The target is a fimbrial-type adhesion domain-containing protein from the Burkholderia cepacia complex.

Target sequence: MNVYATLSDVANQANEGTILSALPGSTSRGIGLQIYRQGSETPLHFGPDSAVKGNKNQWLAGTVTDASLSIPLVARYVKTAETFTPGSLDAGATFTFSYQ

Starting antibody Fv, numbered sequentially along each chain: VH: QVQLQQSDAELVKPGASVKISCKASGYTFTNYEMHWAKQKPEQGLEWIGYIDPGDGETKYNEKFKGKATLTADKSSSTAYMQLNSLTSEDSAVYFCKRFFFDHWGQGTTLTVSS VL: DIQMTQSPASLSVSVGETVTITCRASENIEGALAWYQQKQGKSPQLLVYAADILGDGVPSRFSGSGSGTQYSLKINSLQSEDFGSYYCQHTYTPVKTFGGGTRLEIK

Backbone model:
Amino acid sequence: MNVYATLSDVANQANEGTILSALPGSTSRGIGLQIYRQGSETPLHFGPDSAVKGNKNQWLAGTVTDASLSIPLVARYVKTAETFTPGSLDAGATFTFSYQ
Amino acid sequence: QVQLQQSDAELVKPGASVKISCKASGYTFTNYEMHWAKQKPEQGLEWIGYIDPGDGETKYNEKFKGKATLTADKSSSTAYMQLNSLTSEDSAVYFCKRFFFDHWGQGTTLTVSS
Amino acid sequence: DIQMTQSPASLSVSVGETVTITCRASENIEGALAWYQQKQGKSPQLLVYAADILGDGVPSRFSGSGSGTQYSLKINSLQSEDFGSYYCQHTYTPVKTFGGGTRLEIK
């Protein structure tokens, strides 16, 4: 059984790029977060919160062979502006799985 | 230590096929994408595609669809690139590469000559 | 596919000079850009990833910058070992593309 996933940006459900939006209360500016699958050069692109087959920016998360599926991910900071303000960054993503 | 060892140089005739290998060691082969690039002697680098050895997923540069086929053998930790219907335009050095820690194979020179 | 326009195509400079090489992406790549150095007869080597993070062992005279569609590699106080070819590559989508390259030659 193949498990597909879509990441959705909690702070901005319309975001289909790769940089998570900061949640209210964040104090940093000019910096953001990208999520990668371990071993991949391509940052994950966000999509709508949907389990429909072929949802935008849906990716193959893996195949369930035992009772569990491991999905190793890497978060990386990225500069989003020439001037940045150090501070806190609170951001979130939701996963929506599609079993195909 | 991570190593990517590519197969030896190839001299082939037009119309033939060739299969270039890239043997990985020093890491868990199935955890990282394996990428391939082409470089003609007086030209720059062209990205061909990648394979995820864990699930067999491939992505290709449109220019190389139908020309290149990427495969991987988990049991030997070896990635392969097959090039079909060879012409002189396929004469180049071909590299395999793993991302994160930037490991490149030494290159395989392909010469297509009548 | 995302096109990468790299400039200049070649550059003749002296040791000790400061060099800037630029890449423009045909669309916003959100910082997903790498720079490679290739010396003649050798495999390419990573200089910068994620637009501005130096690869392991890369001298601090190299720096990357940029966002959106515009990116630069800067080499301060050029050394004799820095001559060779330089390539940018976007890593934003699964299908990657290299820039056309910059040949850096000794004057």

All structures and binding outcomes here are computed, not measured.

With heavy Glu33Leu + Asp52Asn installed, the design is predicted to be a far inferior binder to the starting template. Heavy Glu33 in CDR-H1 hydrogen-bonds to the target's Gly39, Ser40 and Glu41, while heavy Asp52 in CDR-H2 forms a salt bridge with target Arg37. The variant has no reliable placement. Losing either carboxylate could be responsible.

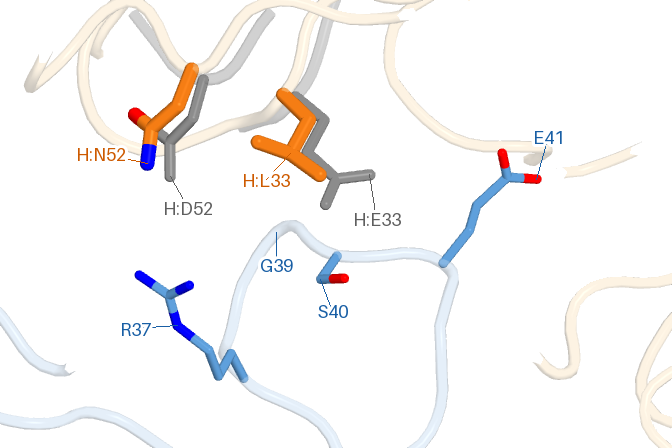
Heavy Glu33Leu + Asp52Asn overlaid on the template's pose near target Arg37 and Gly39 to Glu41, with old side chains gray, new ones orange and target residues blue. These views use one predicted model apiece and draw its polar contacts as dashes; the description keeps to bonds found in a majority of the models.

If heavy Glu33Asn + Phe100Gln were made, modelled binding would be severely compromised. Asparagine is polar but shorter than glutamate and neutral, and glutamine replaces a CDR-H3 ring that rests against target Arg76. No dependable complex emerges, and the two effects cannot be separated.

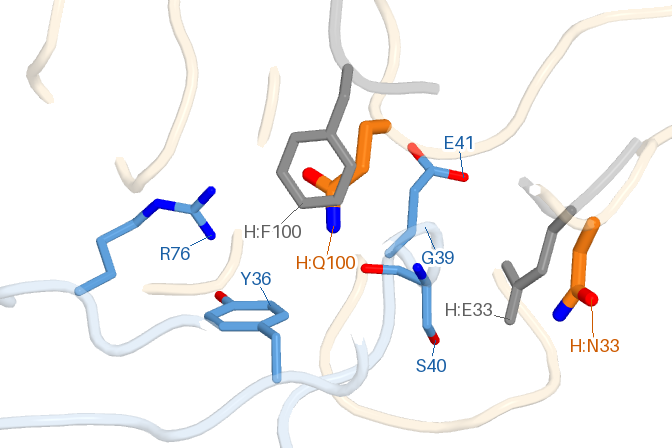
Heavy Glu33Asn + Phe100Gln on the template's pose, with target Tyr36, Gly39, Ser40, Glu41 and Arg76.

The light Asp52Ser change sharply reduces predicted affinity. This CDR-L2 aspartate only grazes target Lys79, yet with serine the model cannot settle on a binding mode. So slight a contact hardly explains the loss, though attraction between opposite charges may contribute.

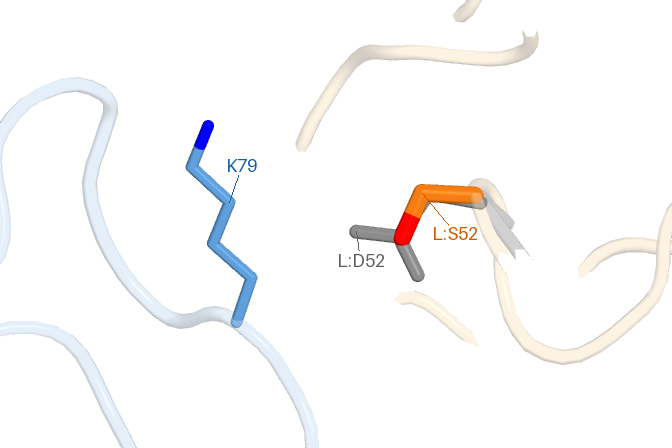
Light Asp52Ser on the template's pose, beside target Lys79.

With light Tyr92Asp installed, the design is expected to bind far more weakly. The CDR-L3 tyrosine lies against target Thr18 and His45, and its backbone hydrogen-bonds to His45. The variant's position is uncertain, perhaps because a small, charged side chain cannot cover the same surface.

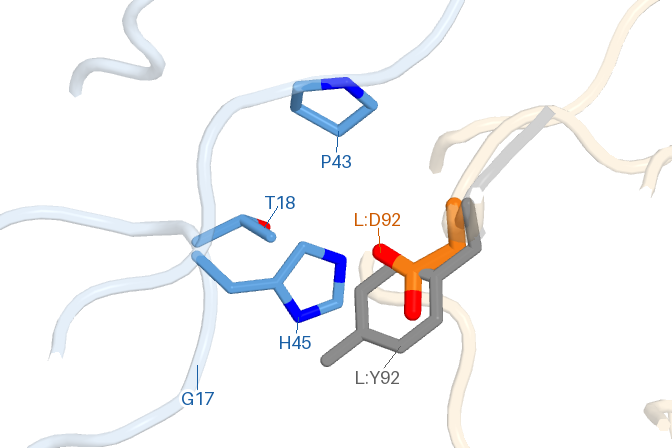
Light Tyr92Asp on the template's pose, with target Gly17, Thr18, Pro43 and His45.

If heavy Glu33Ala + light Tyr92Ala were made, predicted binding would suffer greatly. Both side chains shrink to a methyl, removing the glutamate's polar group by target Ser40 and the ring against Thr18 and His45. No credible pose remains, and either truncation might suffice.

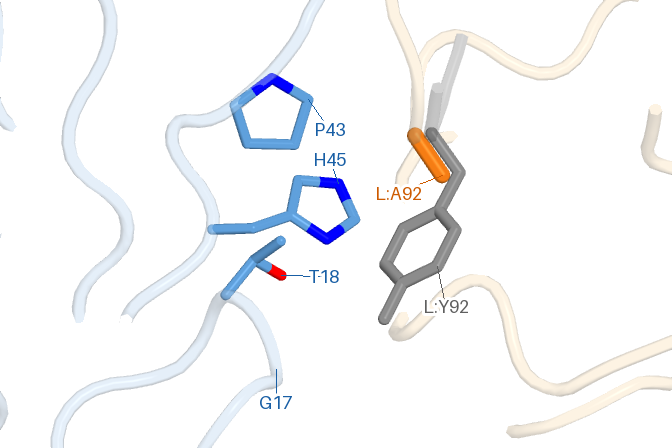
Light Tyr92Ala on the template's pose, with target Gly17, Thr18, Pro43 and His45.

The heavy Tyr32Arg change heavily compromises computed affinity. The CDR-H1 tyrosine sits against target Gly39, and the arginine variant cannot be placed with confidence. Glycine leaves the backbone exposed, which plausibly suits a flat ring better than a flexible, charged chain.

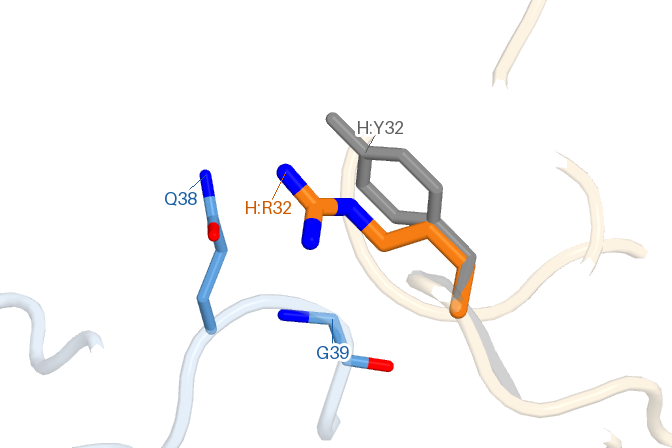
Heavy Tyr32Arg on the template's pose, beside target Gln38 and Gly39.

With heavy Phe99Gln installed, the model predicts a much poorer binder. The CDR-H3 phenylalanine leans on target Glu41, and glutamine yields no well-defined complex. Although its neighbour is an acid, this position seems to prefer a nonpolar side chain.

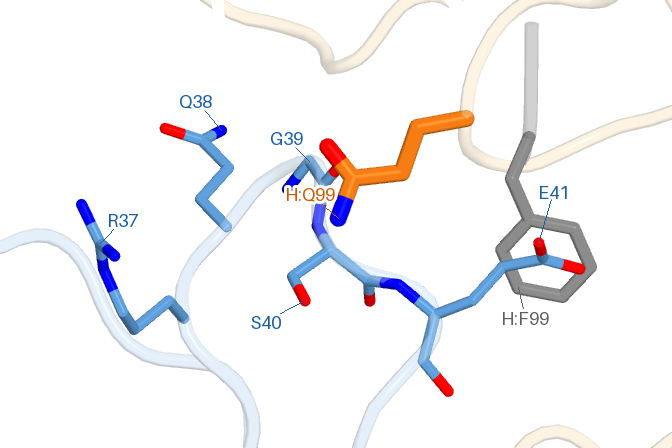
Heavy Phe99Gln on the template's pose, with target Arg37 to Glu41.

If light Glu30Tyr were made, binding is predicted to be badly impaired. This CDR-L1 glutamate hydrogen-bonds to the side chain and backbone of target Thr18, touches Ile19, and bonds through its own backbone to Gln34. The variant finds no convincing pose, probably because a bulky ring cannot reproduce the carboxylate's hydrogen bonds.

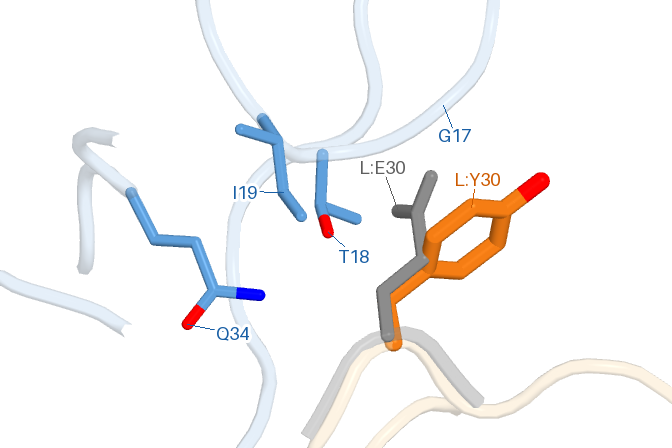
Light Glu30Tyr on the template's pose, with target Gly17, Thr18, Ile19 and Gln34.

The light Pro94Glu change boosts predicted affinity, and this design becomes the template. Glutamate in CDR-L3 contacts target Thr42 as proline does, while light Glu30 gains a contact with target Gly17. No new salt bridge appears. Releasing proline's backbone constraint may let the loops settle better, but the contacts leave the cause open.

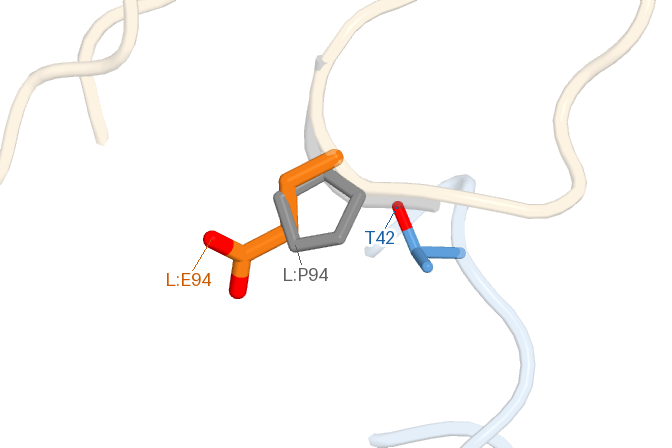
Light Pro94Glu beside target Thr42.

With light Asp52Ser installed on this new template, the design is expected to be a far weaker binder. Aspartate now rests against target Lys79, and serine keeps that contact, but light Glu94 loses touch with target Thr42. Serine's poor showing on both templates suggests that the negative charge matters.

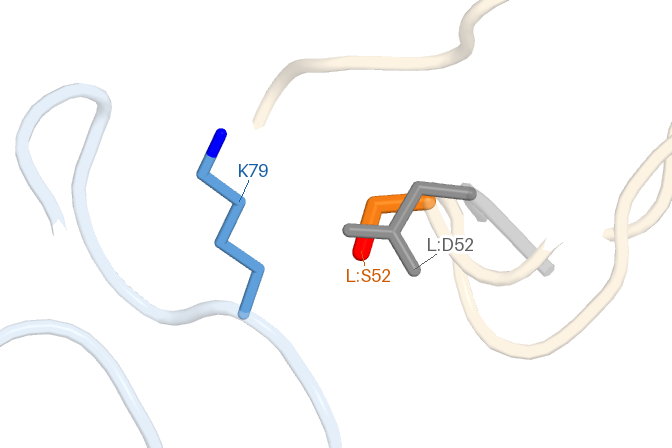
Light Asp52Ser beside target Lys79.

If light Tyr92Ile were made, computed binding would fall steeply. Isoleucine still reaches target Thr18 but loses both the packing and the backbone hydrogen bond with His45. Light Thr91 gains a hydrogen bond to the target's Glu41 backbone as heavy Glu33 loses its own, and light Glu30 and Asp52 part from target Gly17 and Lys79, respectively. Hydrophobicity alone appears unable to replace the ring's reach.

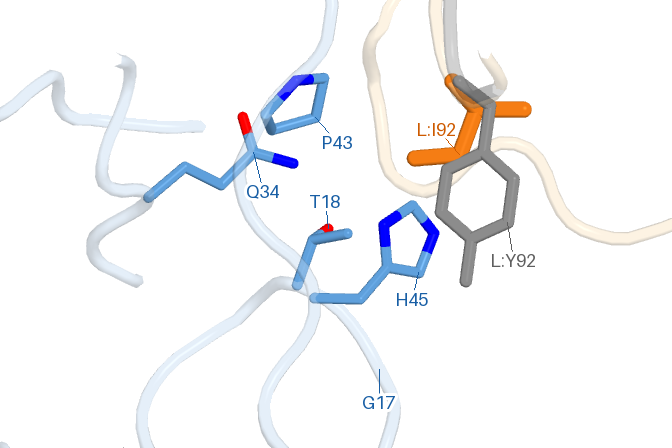
Light Tyr92Ile with target Gly17, Thr18, Gln34, Pro43 and His45.

The light Asp52Ile change greatly weakens modelled affinity. Isoleucine still touches target Lys79, so the contacts do not account for the drop. Both a small polar and a hydrophobic replacement fare badly, which points again to charge, although no salt bridge is seen.

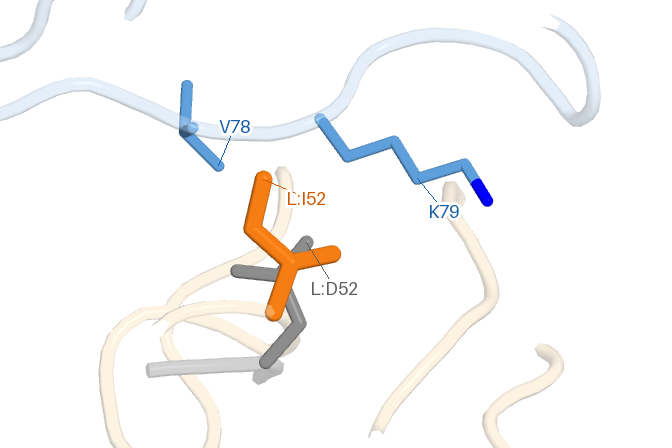
Light Asp52Ile beside target Val78 and Lys79.

With heavy Phe99Lys + light Ala50Leu installed, the prediction is a greatly inferior binder. In the template, heavy Phe99 covers target Ser40 and Glu41, while light Ala50 in CDR-L2 makes no lasting contact. Lysine might seem a good partner for Glu41, but no trustworthy pose results. Its charge or a poor fit of the leucine could be the cause.

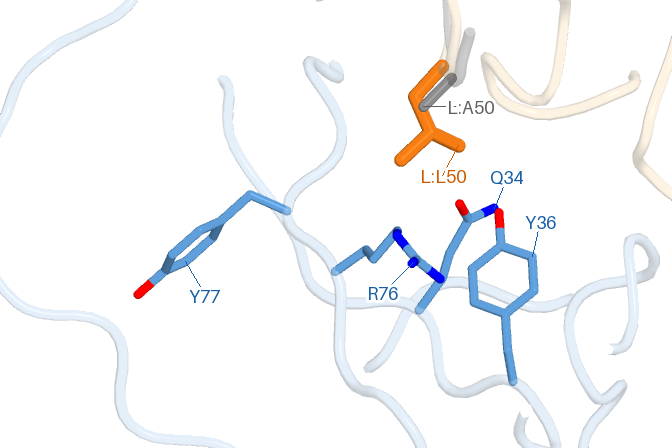
Light Ala50Leu on the template's pose, with target Gln34, Tyr36, Arg76 and Tyr77.

If heavy Phe99Pro + light Ala32Val were made, predicted binding would improve, so both changes enter the template. Proline keeps the contact with target Glu41 and gives up Ser40, while neighbouring heavy Phe100 picks up Gly39 and Ser40. Valine in CDR-L1 meets target Pro43 as alanine does, with a larger nonpolar side chain. Light Thr91 gains a hydrogen bond to the target's Glu41 backbone, and heavy Glu33 loses one. Proline may shape CDR-H3 favorably or valine may fit more snugly, but neither is tested alone.

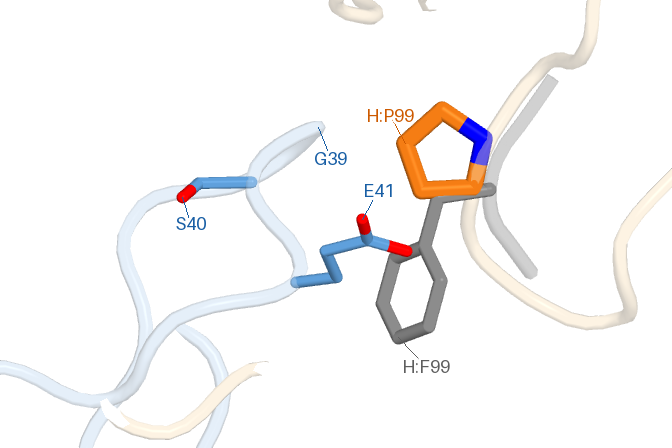
Heavy Phe99Pro with target Gly39, Ser40 and Glu41.

The light Ala50Ile change raises predicted affinity and is kept. Where alanine has no steady partner, isoleucine reaches target Arg76 and Val78, likely adding nonpolar contact with the valine and the arginine's aliphatic stem. Light Tyr49 lets go of Arg76, heavy Pro99 gains target Gly39, and heavy Phe100 trades Gly39 for Glu41. The earlier leucine here is paired with heavy Phe99Lys, so it does not show that isoleucine is the only fit.

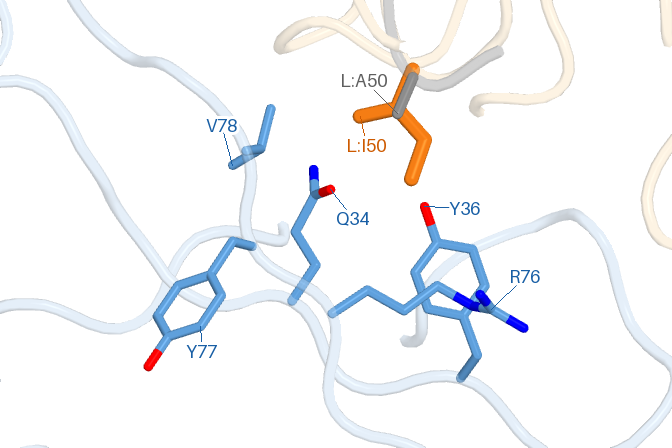
Light Ala50Ile with target Gln34, Tyr36, Arg76, Tyr77 and Val78.

The best design overall carries heavy Phe99Pro and light Ala32Val + Ala50Ile + Pro94Glu. It is predicted to bind far better than the start, with a confidently modelled interface.

Final sequence: VH: QVQLQQSDAELVKPGASVKISCKASGYTFTNYEMHWAKQKPEQGLEWIGYIDPGDGETKYNEKFKGKATLTADKSSSTAYMQLNSLTSEDSAVYFCKRPFFDHWGQGTTLTVSS VL: DIQMTQSPASLSVSVGETVTITCRASENIEGVLAWYQQKQGKSPQLLVYIADILGDGVPSRFSGSGSGTQYSLKINSLQSEDFGSYYCQHTYTEVKTFGGGTRLEIK

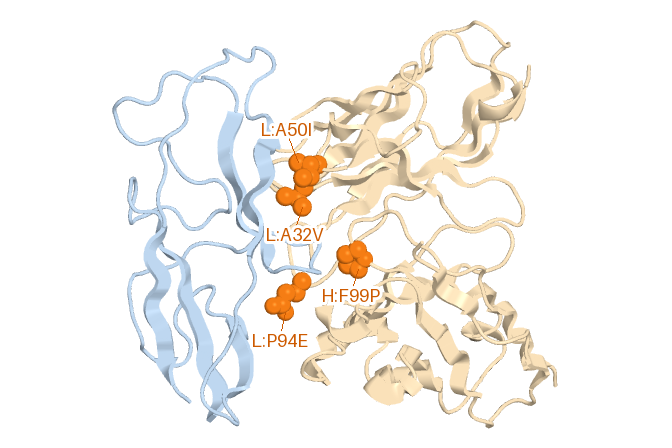
The final complex, with the target pale blue, the binder pale orange and side chains that differ from the start as orange spheres.

The predictions favor a binder that surrounds the target's loop from Gly39 to Pro43. On the heavy chain, that means a ring at 32 against Gly39, Glu33 bonding to Gly39 and Ser40 and now bridging to Arg37, and Lys97 paired with Glu41. Pro99 and Phe100 supply nonpolar cover, the latter extending to target Tyr36 and Arg76. Heavy Glu33 and Phe100 are only changed in pairs, so their individual importance is inferred from contacts. On the light chain, Val32 meets Pro43, while Thr91, Thr93 and Lys96 hydrogen-bond to Thr42.

Beyond that loop, the predictions favor a light-chain acid at 30 for target Thr18, tyrosine at 92 spanning Thr18 and His45, isoleucine at 50 against Arg76 and Val78, and an acid at 52 near Lys79. Glutamate is preferred to proline at light 94, though it has no steady contact in the final complex. They disfavor removing the acids at light 30 and 52, replacing the tyrosines at heavy 32 and light 92, and placing a long polar side chain at heavy 99.